# Nanobody substitutions against a winged helix-turn-helix regulator

The target is a winged helix-turn-helix transcriptional regulator from Actinomycetota, possibly one domain of it: MLETSGIARGMYELGALVVDLDSYSARLDGHDLEISGSQLELLAVLIANKHRVMDRDELAKMLGLQHARTVDVLLSSLRHRIGREFVRNVRSRGWIIDATAFAS

The starting binder is a 118-residue nanobody: QVQLVEYGGGSVQAGGYLRLSCVASGSISSLFDVGWYRQAPGKERELVASILPGLSPYYADSVKGRFTISRDNAKNTVYLQMNSLKPEDTAVYYCAADDRYEDGVEYWGQGTQVTVSS

Backbone model:
Amino acid sequence: MLETSGIARGMYELGALVVDLDSYSARLDGHDLEISGSQLELLAVLIANKHRVMDRDELAKMLGLQHARTVDVLLSSLRHRIGREFVRNVRSRGWIIDATAFAS
Amino acid sequence: QVQLVEYGGGSVQAGGYLRLSCVASGSISSLFDVGWYRQAPGKERELVASILPGLSPYYADSVKGRFTISRDNAKNTVYLQMNSLKPEDTAVYYCAADDRYEDGVEYWGQGTQVTVSS
């Protein structure tokens, strides 16, 4: 059986950030974010797992990506689009979304 | 600017214990990822334990059950309690942290030697 993305449809919210995987849209403070469907899925995964650090291989599996290097590119582009303070690298462990960046 | 200074290193026989302290020059609540790293001779530096705001501590598999990381915000100090020490724990131990607000800004201590003799 082939594995596809493990991301459920629906709405993912973190403070002022809203990601909607039914309409493939995201808003921050009520303003549309211009990010790709893959960036939206990555944000949703991070929001759903906001209380733990996720390593590259786990992120790749959740996103249905074959190579962890693809996750690195996606994280870099996402952080460039929305700001690096929102999605943080945790040295030697992986990535986590910083909820405090979205509280105001 | 935050400065980190490690204390508590030394020599101990296998089976012994040591407690390391990492004292920060500023509030540790302004830090995001605070952790202990170690580097043995001829080896790469490795993460030993770390603590993020609001999360349970993380431990490398090699130290789980023997080492405990904790923080005391009032003293701006992060501790590493090392029990049941083994010769393979011999290394220079470093305290390191990331700035909470400025991504890519990190702070490192100068390190403290831990030597465990059999």

The target site comprises helix residues R79 and R84, strand residues R88, N89, V90, R93 and I96, and loop residues K50 to V53, R91 and S92. The binder initially meets target R88 with CDR1, V90, I96, H51 and R93 with CDR2, and R79, R84, R88 and R91 with CDR3. Its framework also touches target R91 to R93.

All structures and binding effects are predictions from modelled interfaces, not measurements. Numbering is sequential along each chain, rather than by an antibody scheme. Each candidate carries binder substitutions and is compared with the parent sequence, the best design up to that point.

## S50D+Y58W

The S50D+Y58W variant is predicted to bind the target better. In CDR2, serine only grazes target R93, whereas aspartate forms a salt bridge with it. Tryptophan keeps tyrosine's packing against that arginine. Charge pairing beside a broader ring plausibly outweighs a lost hydrogen bond from binder Y37 to target R91. Both substitutions enter the parent sequence.

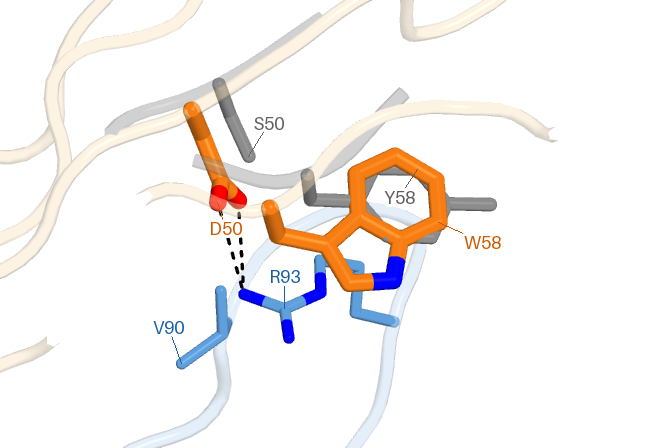
S50D+Y58W near target V90 and R93, with old side chains gray, new ones orange and target residues blue. Each close-up shows one of several predicted models, with close polar atoms joined by dashes; a bond that most other predictions lack is treated as absent in the text.

## D33G+R100L

With D33G+R100L, the binder is expected to bind much less avidly, and no reliable pose emerges. In the parent, binder D33 (CDR1) brushes target V90 and R91, while binder R100 (CDR3) hydrogen-bonds to target R88 through its backbone and also to target T100. Leucine lacks a polar side chain, and glycine may loosen CDR1.

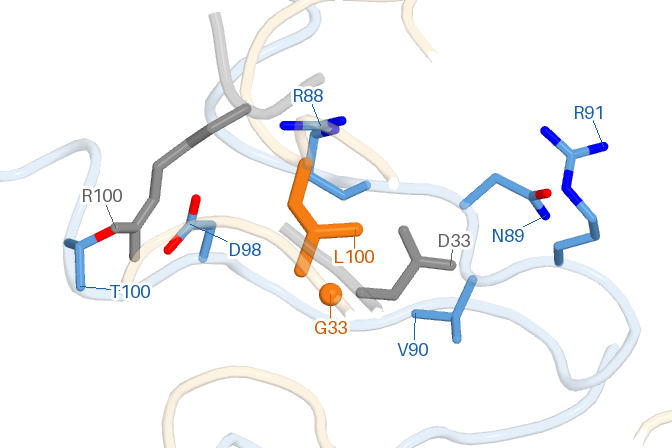
D33G+R100L overlaid on the parent pose, near target R88 to R91 and T100.

## L52I+L55E+E106S

In terms of predicted binding, L52I+L55E+E106S is a large step backward, leaving the placement uncertain. The parent's CDR2 leucines contact target V90, H51 and I96, and binder E106 (CDR3) pairs with target R91. Adding charge beside a nonpolar patch and removing a salt bridge could both hurt.

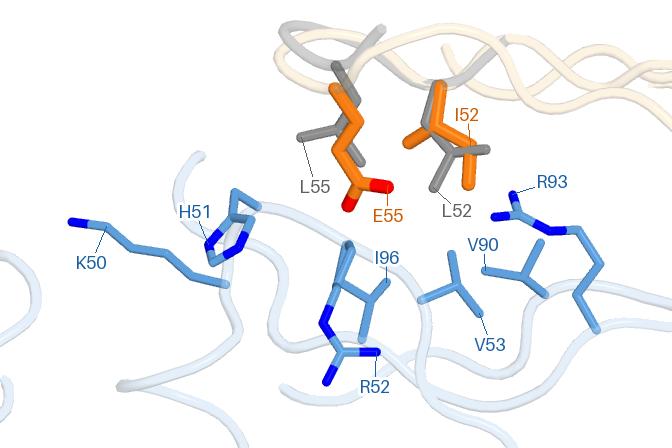
L52I and L55E overlaid on the parent pose, near target H51, V90 and I96.

## F32Y+L52V+D98Q

The F32Y+L52V+D98Q variant binds better in the model. Tyrosine stays against target R88 but loses phenylalanine's contact with target D98, and valine still meets target V90. In CDR3, glutamine trades a salt bridge to target R91 for a hydrogen bond to the target N89 backbone.

Binder D33 now contacts target V90 and bonds to the target R91 backbone, although binder R100 and E106 each lose a contact. A closer fit to the strand may explain the gain. All three substitutions are carried forward.

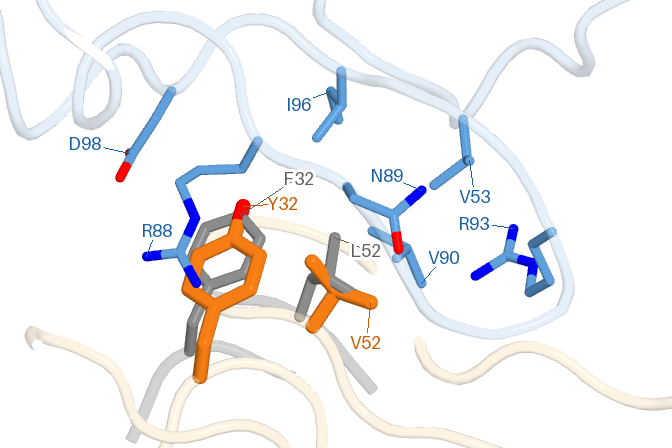
F32Y and L52V near target R88, V90 and I96.

## Y32E+L55H

With Y32E+L55H, the binder is predicted to bind far less avidly and has no dependable pose. Glutamate could complement target R88 but gives up the ring lying against it. Histidine is more polar than the leucine contacting target H51 and I96.

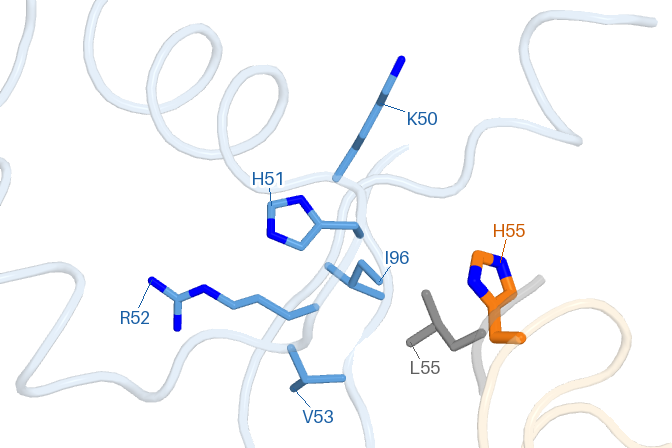
L55H overlaid on the parent pose, near target H51 and I96.

## D50Y+R100N

For computed binding, D50Y+R100N is a major setback, with no credible docking. Tyrosine cannot reproduce aspartate's salt bridge to target R93. Binder R100 bonds to target R88 through its backbone, so asparagine's effect is harder to infer.

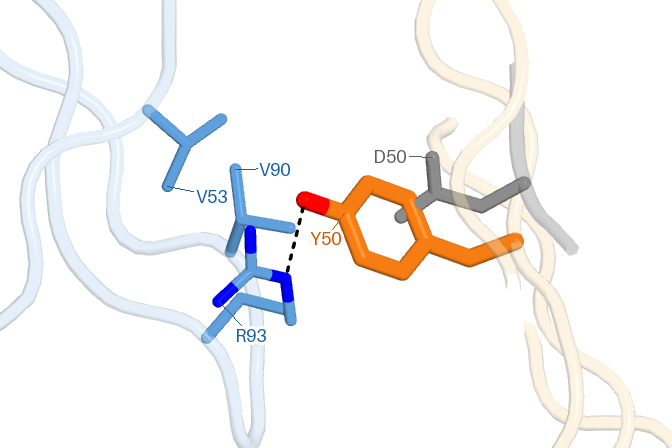
D50Y near target V53, V90 and R93.

## D103N+E106D

The D103N+E106D variant is predicted to bind worse. In CDR3, asparagine replaces salt bridges to target R79 and R84 with a hydrogen bond to R84. The shorter acid at binder position 106 still pairs with target R91, making the lost charge at 103 the likelier cause.

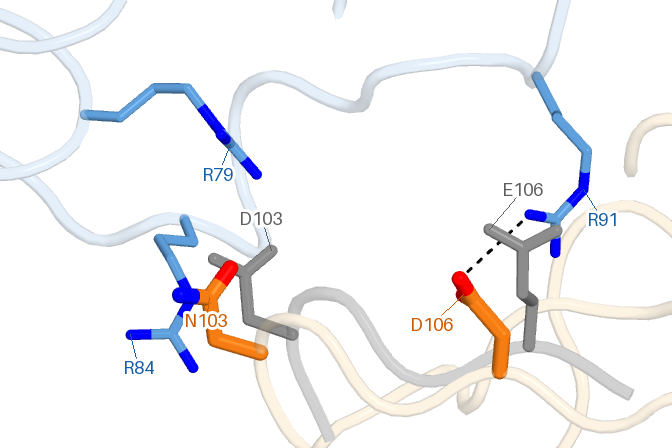
D103N+E106D near target R79, R84 and R91.

## D33T+Q98L+R100V

With D33T+Q98L+R100V, expected avidity falls sharply and the pose is unresolved. Binder D33, Q98 and R100 previously hydrogen-bond to the target R91 backbone, N89 backbone and R88, respectively. Leucine cannot replace glutamine's side-chain bonding, but the three effects cannot be separated.

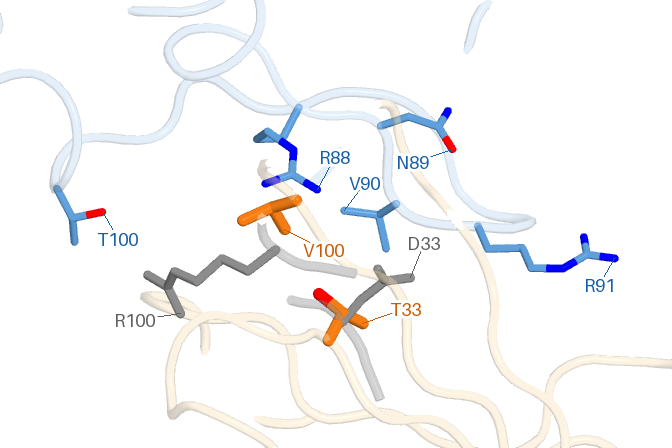
D33T and R100V overlaid on the parent pose, near target R88 to R91.

## Y32D+W58Y

In predicted binding, Y32D+W58Y falls far behind the parent sequence. Aspartate adds a salt bridge to target R88, tyrosine still contacts target R93, and binder R100 gains a salt bridge to target D98. Binder D33 loses its bond to the target R91 backbone. These contacts do not explain so large a drop, though reduced aromatic surface may contribute.

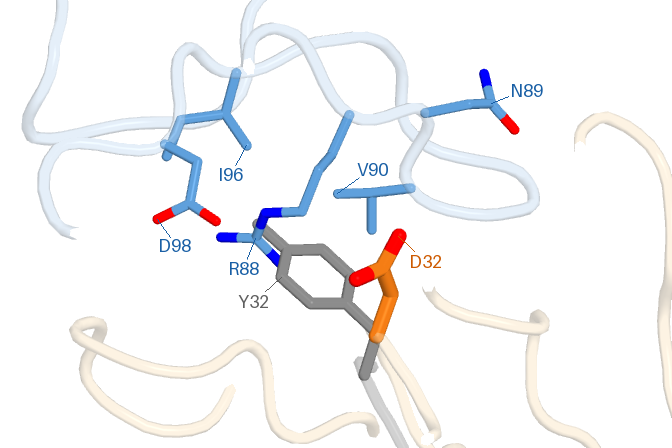
Y32D near target R88, I96 and D98.

## Y32R+D33Y+Q98L

The Y32R+D33Y+Q98L variant is expected to bind much worse, and its position on the target is uncertain. Arginine replaces a ring with a like charge beside target R88. The other substitutions remove the side chains that bond to the target backbone at R91 and N89.

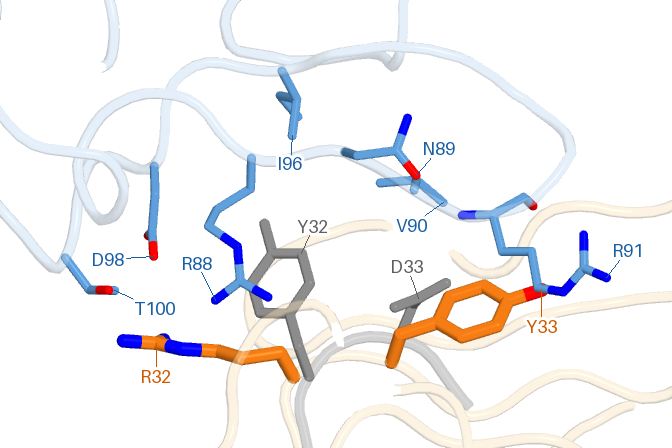
Y32R and D33Y overlaid on the parent pose, near target R88 to R91.

## Y32N+D33M

With Y32N+D33M, the modelled binder binds less avidly. Asparagine adds hydrogen bonds to target R88 and the N89 backbone, while methionine keeps target V90 contact but loses the R91 backbone bond. Binder Y37 gains bonds to target R91 and S92, yet binder D99 and R100 lose their backbone bonds to target R88. Weaker CDR3 anchoring may outweigh the additions.

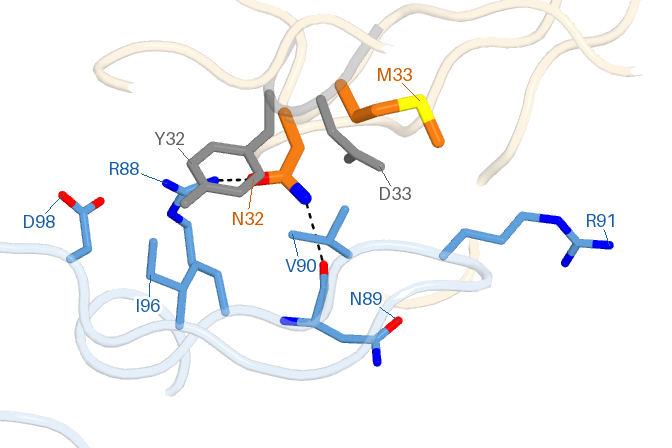
Y32N+D33M near target R88 to R91.

## Y32M+L55V+D103R

For predicted binding, Y32M+L55V+D103R is a steep decline, without a trustworthy pose. Methionine removes the ring at target R88, and valine shortens the side chain reaching target H51 and I96. Arginine probably turns the attraction to target R79 and R84 into repulsion.

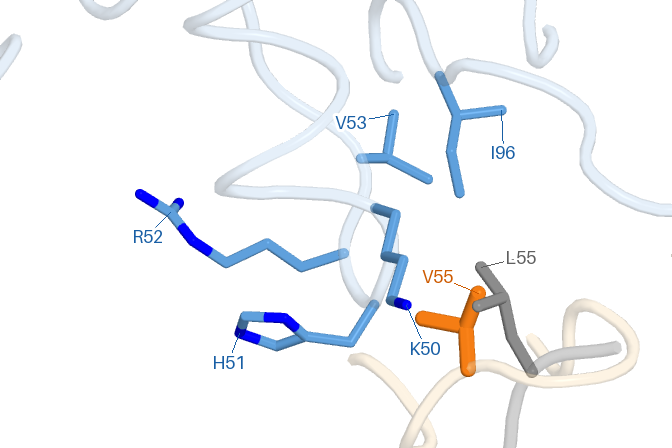
L55V overlaid on the parent pose, near target H51 and I96.

## L55Y+R100Y

The L55Y+R100Y variant is computed to bind worse. The tyrosines preserve the contacts with target H51 and I96 and the backbone bond to target R88. Packing against target R88 and R91 increases, but binder D99 loses its backbone bond to target R88. The contacts offer no clear explanation.

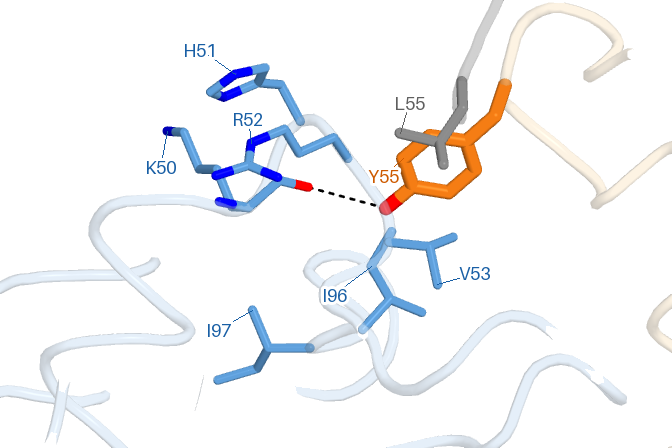
L55Y near target H51, V53 and I96.

## Y32I+L55F

With Y32I+L55F, the binder is predicted to bind far less avidly, and no convincing complex forms. Both side chains are hydrophobic, so shape may matter: isoleucine offers target R88 no flat face, and phenylalanine is bulkier than leucine at target H51 and I96.

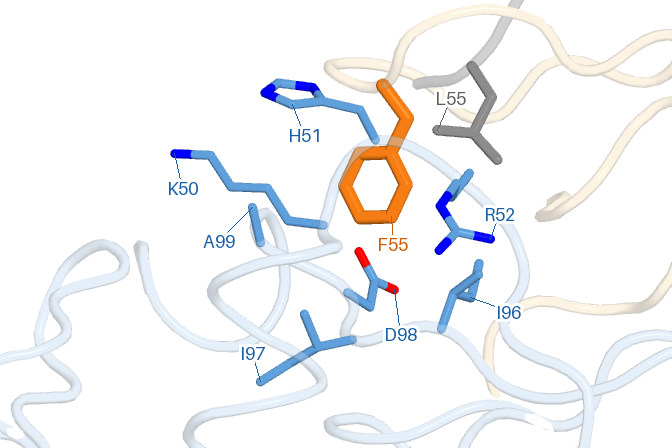
L55F near target H51, I96 and I97.

## D50L+L55P

In modelled binding, D50L+L55P is a large loss, and the docking is unreliable. Leucine removes the charge paired with target R93. Proline may distort the CDR2 backbone where leucine meets target H51 and I96.

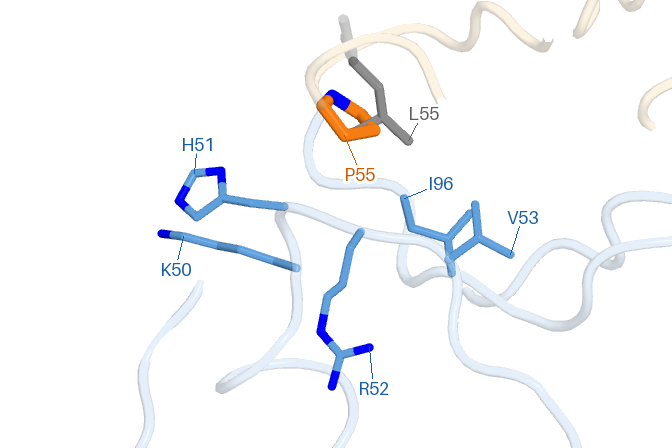
L55P near target H51, V53 and I96.

## D50S+W58Y

The D50S+W58Y variant is predicted to bind worse. It restores the starting residues: tyrosine still lies against target R93, but serine forfeits the salt bridge and scarcely reaches it. This supports the value of the aspartate and tryptophan pair without separating their contributions.

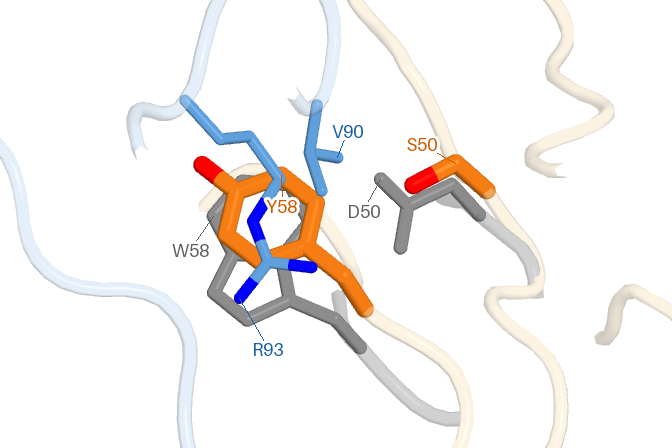
D50S+W58Y near target V90 and R93.

## D33F+L55F

With D33F+L55F, expected binding is much less avid, with no settled pose. Phenylalanines replace the aspartate contacting target V90 and R91 and the leucine contacting target H51 and I96. Either ring may crowd the interface.

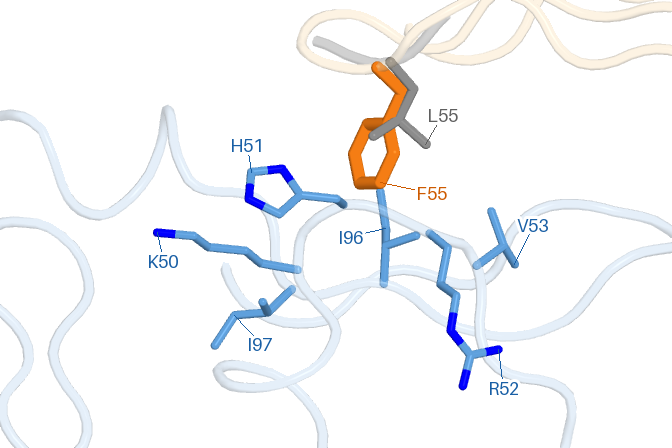
L55F near target H51, V53 and I96.

## L31I+D33T

In terms of predicted binding, L31I+D33T improves on the parent sequence. Neither residue at CDR1 position 31 makes steady target contact. Threonine only grazes target V90 and loses aspartate's bond to the target R91 backbone. Binder Q98 now bonds to that backbone and packs against target V90 and R91, while binder D99 loses its bond to target R88.

The gain may therefore be indirect, through a better-seated glutamine, which the earlier D33T candidate lacked. Both substitutions are kept.

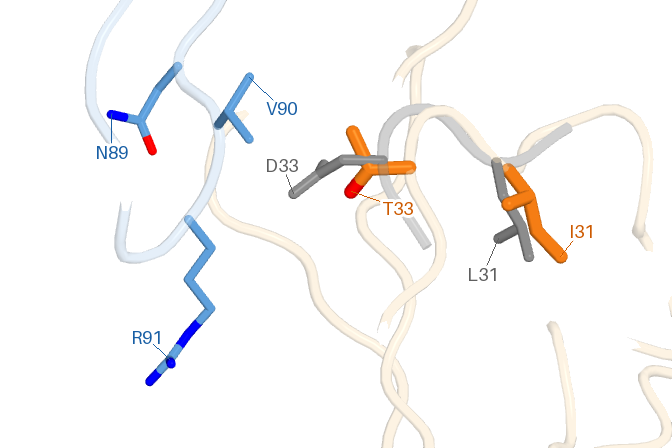
L31I+D33T near target N89, V90 and R91.

## Final design and target preferences

The best design overall combines L31I+F32Y+D33T+S50D+L52V+Y58W+D98Q: QVQLVEYGGGSVQAGGYLRLSCVASGSISSIYTVGWYRQAPGKERELVADIVPGLSPWYADSVKGRFTISRDNAKNTVYLQMNSLKPEDTAVYYCAAQDRYEDGVEYWGQGTQVTVSS

It is predicted to bind far better than the starting nanobody, with moderate confidence in its interface.

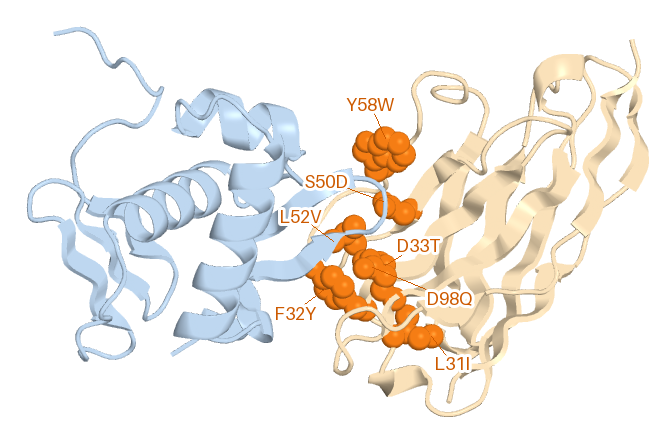
The final complex, with the target pale blue, the binder pale orange and side chains differing from the start as orange spheres.

Because every candidate changes several residues, individual preferences remain inferences. The predictions favor acids at binder positions 50, 103 and 106, facing target R93, R79 and R91, respectively. They also favor aromatic packing on arginines: binder Y32 on target R88, binder W58 on target R93, and framework Y37 and W108 on target R91.

Aliphatic side chains suit the less polar surface, with binder V52 on target V90 and binder L55 on target H51 and I96. Binder Q98 supplies a neutral amide for the target N89 and R91 backbone, apparently helped by a small neighbor at binder position 33. The backbones of binder R100 and Y101 bond to target R88 and R84.

The predictions disfavor combinations that remove the acids at binder positions 50 or 103, remove the ring at 32, put bulky residues at 33, or replace binder L55, Q98 or R100. Despite the target's many arginines, an extra salt bridge does not guarantee better predicted binding, and acids appear most useful where they preserve the surrounding packing and backbone hydrogen bonds.